The target was a DNA-binding transcriptional regulator of the MarR family, from Micromonosporaceae. Its binding site was mostly helical, with stretches of nonpolar surface bordered by charged side chains and loops.

Target sequence: MLFHQAAAARLGLSAGDLKTLELIAVDGPFSASELARRTGLTAAGITSVVGRLAAGGFVVRETDPADRRRAIIRATDTERPELAETFARLGQALGGVITEYEPAEQAAIVSYLHRMIEVLREQTIRLGSDPR

Starting nanobody (VHH) sequence: QVQLVESGGGLVQAGGSLRLSCAASGAGSRFRVNTWFRQAPGKEREFVAAVFALGNIKTYLPSVKGRFTISRDNAKNTVYLQMSSLKPEDTAVYYCGGSHDSIAFFLKSPDYWGQGTQVTVSS

This is the structural model for those sequences.
């Protein structure tokens, strides 16, 4: 949460807008209707977010080459050096913490983190499958 | 079921160029971070380059910065490493990696690895 807020501030975006941008960057491109389904935002909400992201140069709207009736939203290839500084500082901080441990301990910590991520992914899938 | 397949390696003279490709397939084969690592004989695997989907942020091993460029093509689900001004010390097996979480990158432990492609730079 806090890392996304700091990264968003560096880009002049809200945390919510940054999250939408990340979805487009990782899993895109998307139509507006696909984005609405993925985000739970209304059509007006999608228009607003995409408008802000396009105005900032983060996304473009294009005609789908495979279907000329369809417009898609794609993340641009523009590098963001201000975000690179933020990731570099995070990497230094995380690297500093891990070096306090012995190599065998580092391996155990990494193994535990990978397992924890898998458990959280599995529980998130179950929660999404359960209406409650 | 996620599969990463490297290609584009080979033999090249010093000063030459190569472009490596990393094609990803399977459910869950879209990543927050894509990486290239390399391993020379008798040495530890070392980080070469990474690209973050968010912000298209690129980071490089200092010794390759300015000579290598990492990029993504989401339409082809493929990551590239453009290598130029190659030196004999760049000789290694090059591996691509993919991470669903940025923490795995910072711990130098991607979730998935390819099989590797050999790059040999002759003097």
């Amino acid at each position: 949460m806090l890392f996304h807020q700091a990264a968003a501030a560096r880009l002049g975006l809200s945390a919510g807008d940054l999250k939408t941008l990340e979805l487009i960057a990782v899993d895109g491109p998307f139509s507006a209707s696909e984005l609405a389904r993925r985000t739970g935002l209304t059509a007006a909400g999608i228009t607003s977010v995409v408008g802000r992201l396009a105005a900032g140069g983060f996304v473009v709207r294009e005609t789908d080459p495979a279907d000329r009736r369809r417009a898609i939203i794609r993340a641009t290839d523009t590098e963001r050096p201000e975000l690179a500084e933020t990731f570099a500082r995070l990497g230094q901080a995380l690297g500093g913490v891990i070096t306090e441990y012995e190599p065998a301990e580092q391996a155990a910590i990494v193994s535990y983190l990978h397992r924890m991520i898998e458990v959280l992914r599995e529980q998130t899938i179950r929660l999404g499958s359960d209406p409650r | 079921q996620v599969q990463l397949v490297e290609s584009g390696g080979g033999l090249v003279q010093a000063g030459g160029s190569l472009r490596l490709s990393c094609a990803a397939s399977g459910a869950g084969s879209r990543f927050r971070v894509n990486t290239w690592f390399r391993q020379a004989p008798g040495k530890e695997r070392e980080f070469v380059a990474a690209v973050f989907a968010l912000g298209n942020i690129k980071t490089y091993l200092p010794s390759v910065k300015g000579r290598f460029t990492i990029s993504r093509d989401n339409a082809k689900n493929t990551v590239y490493l453009q290598m130029s001004s190659l030196k004999p010390e760049d000789t290694a097996v090059y591996y691509c990696g993919g991470s669903h979480d940025s923490i795995a990158f910072f711990l130098k432990s991607p979730d998935y690895w390819g099989q590797g492609t050999q790059v040999t730079v002759s003097s």

All structures and rankings described here were predicted by a model, and none was measured experimentally. Residues were numbered sequentially along each chain, without an antibody numbering scheme. Each mutant was compared with the parent sequence, meaning the best nanobody design up to that point.

In the starting complex, CDR1 Arg32 formed a salt bridge with target Glu22, while CDR2 Leu54 and Ile57 lay against a surface that included target Leu18, Leu21, Leu83 and Phe87. In CDR3, Phe106 covered target Phe87, Leu90, Gly91 and Leu94.

Changing Ser102 to His in CDR3 gave a mutant that ranked higher. Serine had only grazed target Phe87, whereas the larger imidazole ring packed against it, probably filling space beside the aromatic face. The binder's framework residues Arg72 and Asn74 also gained hydrogen bonds to the target backbone at Ala25 and Gly28, respectively. His102 entered the parent sequence.

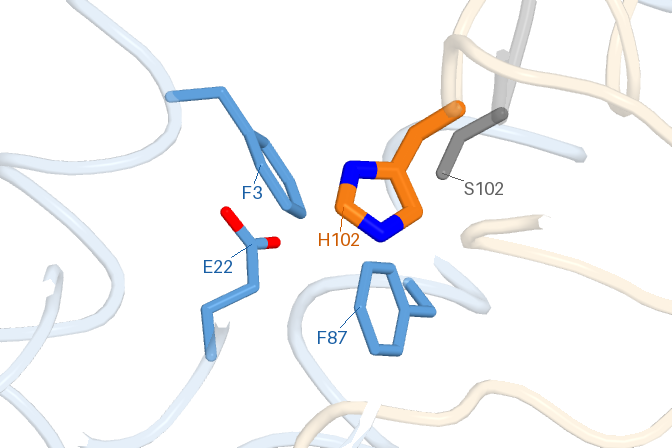
Ser102 to His, with the old side chain in gray, the new one in orange and target Phe3, Glu22 and Phe87 in blue. In every panel, a dashed line is a polar contact in that particular model; the description keeps to bonds found in a majority of the models.

The CDR3 edits Asp101 to Trp and His102 to Ile together left the ranking about the same. Tryptophan kept the aspartate's contact with target Ile117 and added His114, while isoleucine took over the packing against target Phe87. Binder Phe106 lost its contact with that ring, so gains and losses may have cancelled. Neither edit was kept.

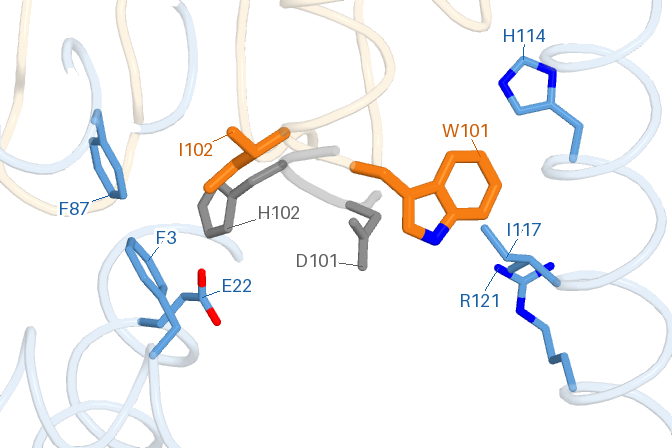
Asp101 to Trp and His102 to Ile, with target Phe87, His114 and Ile117 among the surrounding residues.

A mutant combining Lys58 to Tyr in CDR2 with Phe106 to Leu in CDR3 ranked far lower and was discarded. Tyrosine lay against target Glu79, to which the lysine's backbone had been hydrogen-bonded. Leucine reached target Leu94 but no longer covered Phe87, Leu90 or Gly91. Losing a flat ring over this helix was a plausible cause, although the edits were not separated.

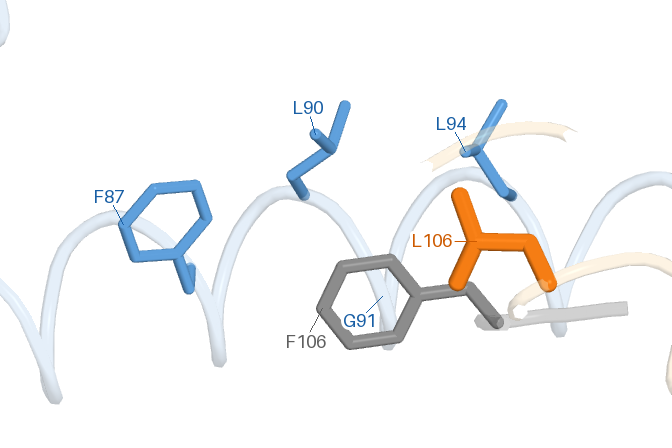
Phe106 to Leu beside target Phe87, Leu90, Gly91 and Leu94.

With Arg32 to Asn in CDR1, the design ranked lower. Arginine had both packed and formed a salt bridge with target Glu22, but the short, neutral amide offered only a hydrogen bond. The ion pair apparently outweighed any repulsion from nearby target Arg121, and Arg32 was retained.

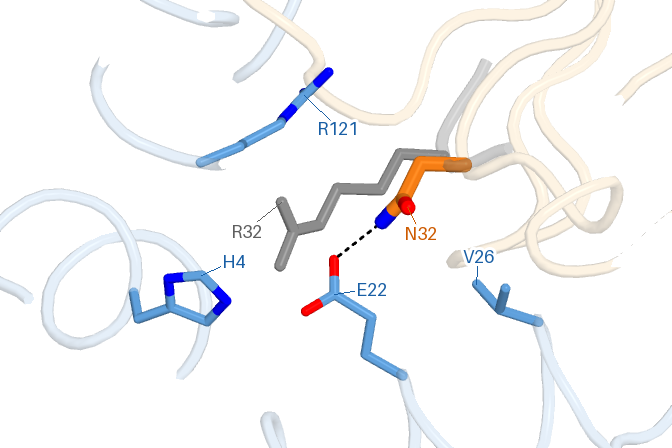
Arg32 to Asn with target His4, Glu22, Val26 and Arg121.

Leu107 to His and Ser109 to Leu, paired in CDR3, ranked lower than the parent sequence and were dropped. Histidine scarcely reached target Val110, against which Leu107 had rested. The new Leu109 did meet that valine, but the hydrogen bond from the serine's backbone to target His114 was gone. Either a polar ring at a nonpolar contact or the missing bond could have been responsible.

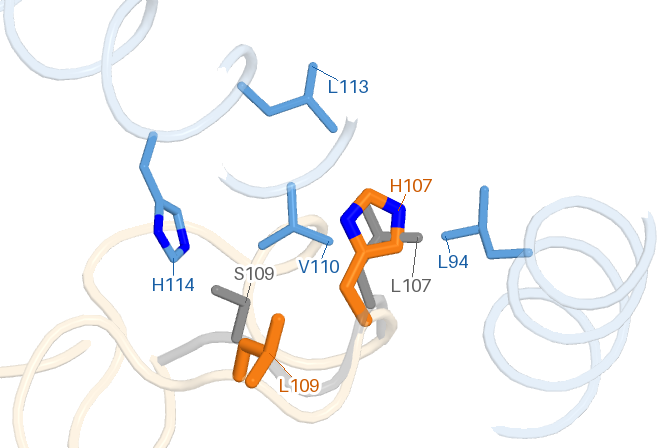
Leu107 to His and Ser109 to Leu near target Leu94, Val110, Leu113 and His114.

The single CDR3 edit His102 to Thr ranked lower. Threonine gave up the packing against target Phe87 and found no stable partner. Like the original serine, it seemed too short to span the gap, and histidine stayed.

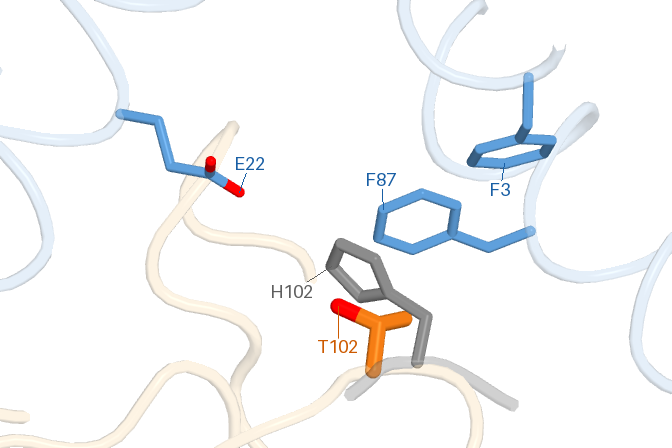
His102 to Thr with target Phe3, Glu22 and Phe87.

When Phe31 to Leu in CDR1 was combined with His100 to Asn in CDR3, the mutant ranked lower and was set aside. Both positions were peripheral before and after, the first brushing target Val26 and the second target Arg121, with asparagine also skimming Arg132. These contacts explained little. The effect may have been indirect, since binder Arg30 and Gly55 lost hydrogen bonds to the target backbone.

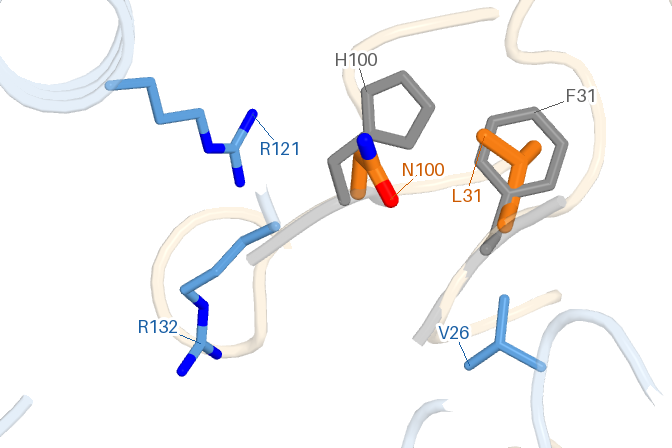
Phe31 to Leu and His100 to Asn with target Val26, Arg121 and Arg132.

On its own, Phe106 to Asn in CDR3 ranked far lower. The small polar side chain kept none of the ring's contacts with target Phe87, Leu90, Gly91 and Leu94, and binder His102 also parted from target Phe87. This suggested that covering the nonpolar patch supported neighboring parts of the loop too. The parent sequence was unchanged.

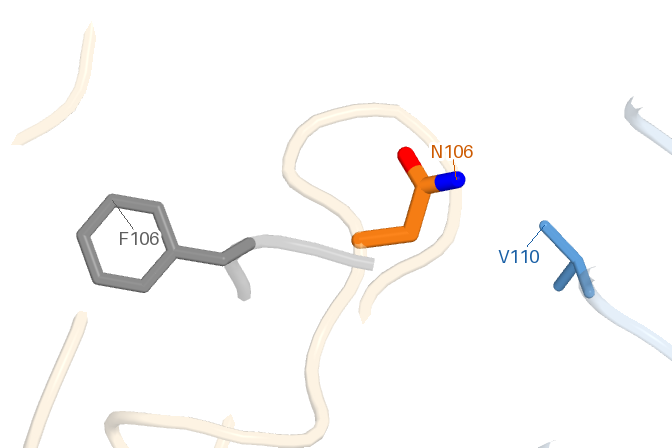
Phe106 to Asn near target Val110, with the previous binder superimposed on the new pose.

The mutant carrying Gly55 to Phe in CDR2 and Phe106 to Tyr in CDR3 ranked higher. Glycine had made a backbone hydrogen bond with target Arg80, whereas phenylalanine entered a hydrophobic pocket lined by target Ala8, Leu11, Leu13, Leu18, Leu21, Phe58 and Leu83. Tyrosine still covered target Leu90, Gly91 and Leu94, though not Phe87, and binder His102 gained a hydrogen bond to target His4. Filling the pocket was the most conspicuous change, but the gain could not be assigned to either edit alone. Both were carried forward.

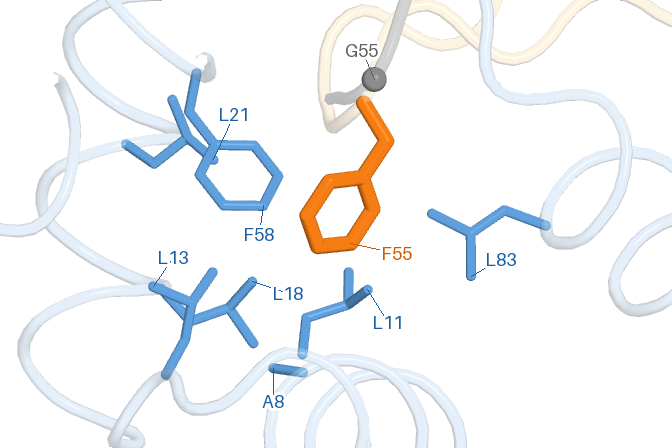
Gly55 to Phe with target Ala8, Leu11, Leu13, Leu18, Leu21, Phe58 and Leu83.

In this new parent sequence, Tyr106 to Asn ranked far lower. Asparagine left target Leu90, Gly91 and Leu94 without the CDR3 ring, and the nanobody shifted on the target. Binder Phe55 evidently could not compensate, so Tyr106 was kept.

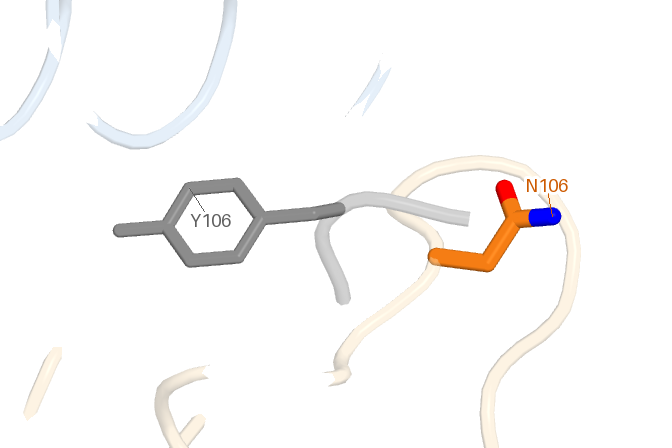
Tyr106 to Asn, with the previous binder superimposed on the new pose and no target residue near enough to draw.

Asp111 to Gln, near the end of CDR3, ranked higher and was adopted. Aspartate had made only glancing contact with target His114. Glutamine lay along target His114 and Ile117 and hydrogen-bonded to Glu118, which also gained a bond from binder His100. A longer, neutral amide probably suited the neighborhood of this glutamate better than another negative charge.

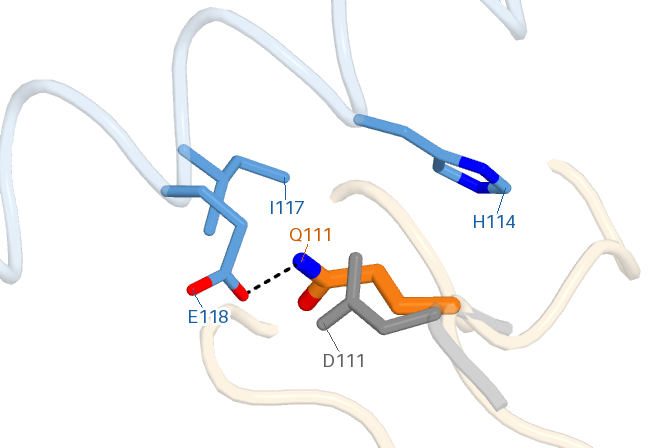
Asp111 to Gln beside target His114, Ile117 and Glu118.

Together, Arg30 to Gln in CDR1 and Pro110 to Phe in CDR3 ranked lower, and neither was retained. Arginine's hydrogen bond to the backbone of target Gly28 gave way to faint contacts with Val26, Asp27 and Gly28. Proline had brushed target His114, while phenylalanine made no lasting contact. The lost bond may have mattered, as may the removal of proline's restraint on the loop.

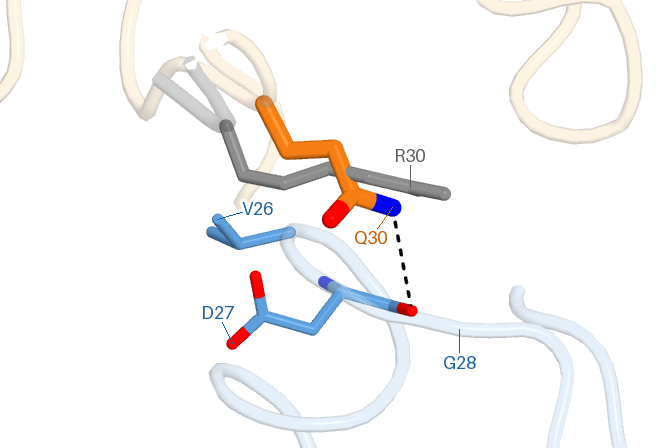
Arg30 to Gln with target Val26, Asp27 and Gly28.

The CDR3 mutant Ser109 to Gly ranked far lower. Both the packing against target Val110 and the backbone hydrogen bond to target His114 disappeared, and binder Gln111 lost contact with that histidine. Because glycine can in principle make the same backbone bond, its flexibility may have unsettled the local conformation. Serine remained in place.

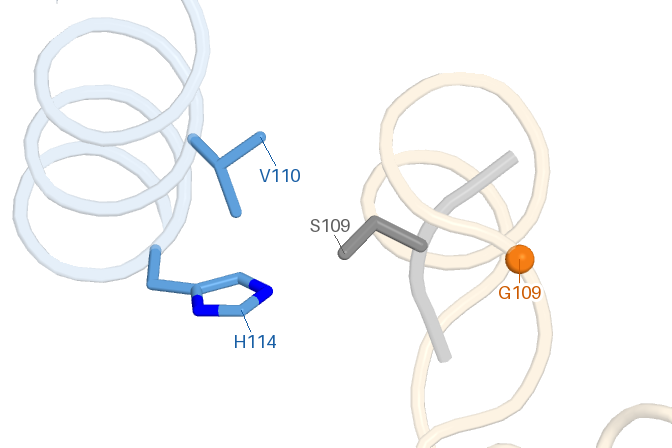
Ser109 to Gly with target Val110 and His114.

Changing Phe52 to Leu in CDR2 produced a design that ranked higher. Phenylalanine had touched target Phe87 in the starting complex but by now had no consistent partner. Leucine restored that contact, perhaps because a smaller aliphatic group fitted the altered interface more easily. Binder Asn56 and Asp101 also gained hydrogen bonds, to the backbone of target Thr78 and to target His114, respectively. Leu52 joined the parent sequence.

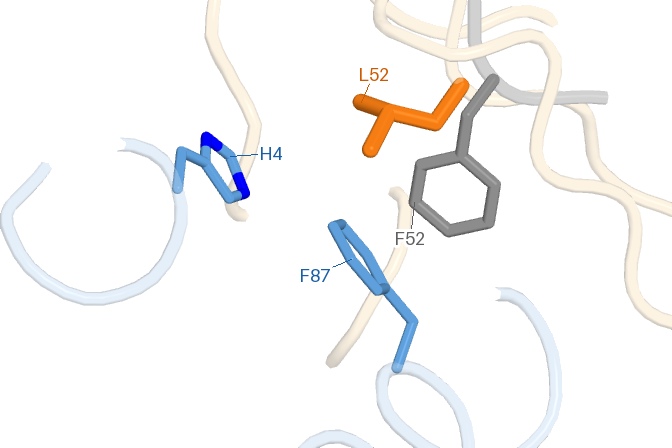
Phe52 to Leu beside target His4 and Phe87.

Arg32 to Phe in CDR1, combined with Phe55 to Val in CDR2, ranked far lower. The new ring lay against target Glu22 and Val26 but could not replace the salt bridge. Valine reached only target Leu83, leaving most of the hydrophobic pocket vacant. Both losses plausibly contributed, in unknown proportions, and the mutant was discarded.

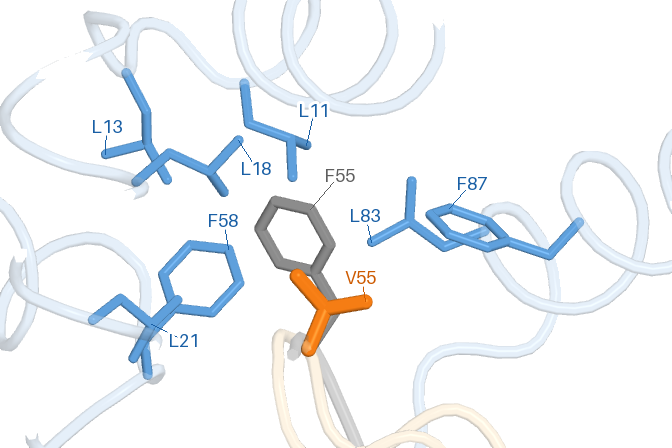
Phe55 to Val with target Leu11, Leu13, Leu18, Leu21, Phe58, Leu83 and Phe87.

With Tyr106 to Trp in CDR3, the mutant ranked lower. In the parent sequence, tyrosine contacted target Met1, Phe87, Leu90, Gly91 and Leu94 and hydrogen-bonded to His4. Tryptophan covered the same helical patch and touched target His4, but lost Met1 and bonded instead to the Phe87 backbone. Binder Phe55, Asp101 and Ile103 also lost contacts, suggesting that the bulkier ring disturbed the wider fit. Tyrosine was retained.

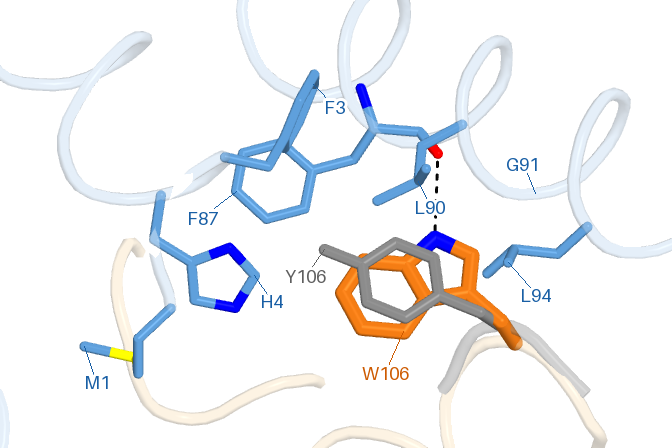
Tyr106 to Trp with target Met1, Phe3, His4, Phe87, Leu90, Gly91 and Leu94.

The best design overall thus carried Phe52 to Leu, Gly55 to Phe, Ser102 to His, Phe106 to Tyr and Asp111 to Gln. It ranked far higher than the starting nanobody, and its interface was predicted with confidence.

Final sequence: QVQLVESGGGLVQAGGSLRLSCAASGAGSRFRVNTWFRQAPGKEREFVAAVLALFNIKTYLPSVKGRFTISRDNAKNTVYLQMSSLKPEDTAVYYCGGSHDHIAFYLKSPQYWGQGTQVTVSS

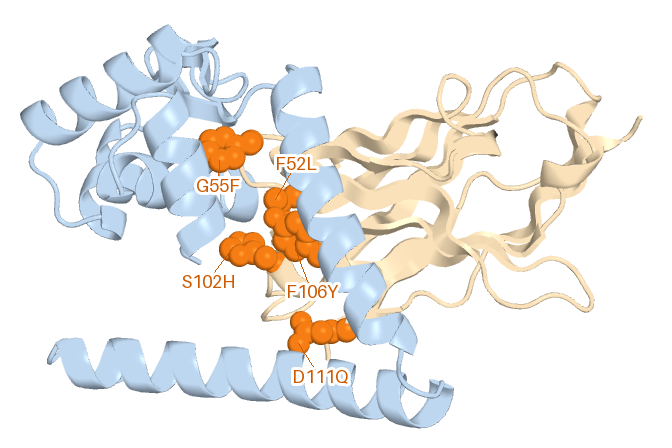
The whole final complex, with the target in pale blue, the binder in pale orange and side chains that differ from the start as orange spheres.

Against this target, the predictions favored aromatic rings on two nonpolar surfaces: binder Phe55 in the pocket around target Leu18, Leu21 and Leu83, and tyrosine or phenylalanine at binder position 106 over target Leu90, Gly91 and Leu94. Near target Phe87 and His4, they favored leucine at binder position 52 and histidine, rather than serine or threonine, at 102. The preferred polar contacts were a salt bridge from binder Arg32 to target Glu22 and a hydrogen bond from the backbone of binder Ser109 to target His114, with a neutral glutamine at binder position 111 alongside.

The clearest things to avoid in the binder were asparagine at 106 and glycine at 109, followed by tryptophan at 106, threonine at 102 and loss of the arginine at 32. Valine at 55, leucine at 106, histidine at 107 and glutamine at 30 also appeared unfavorable in the predictions, although each was tested only alongside another edit.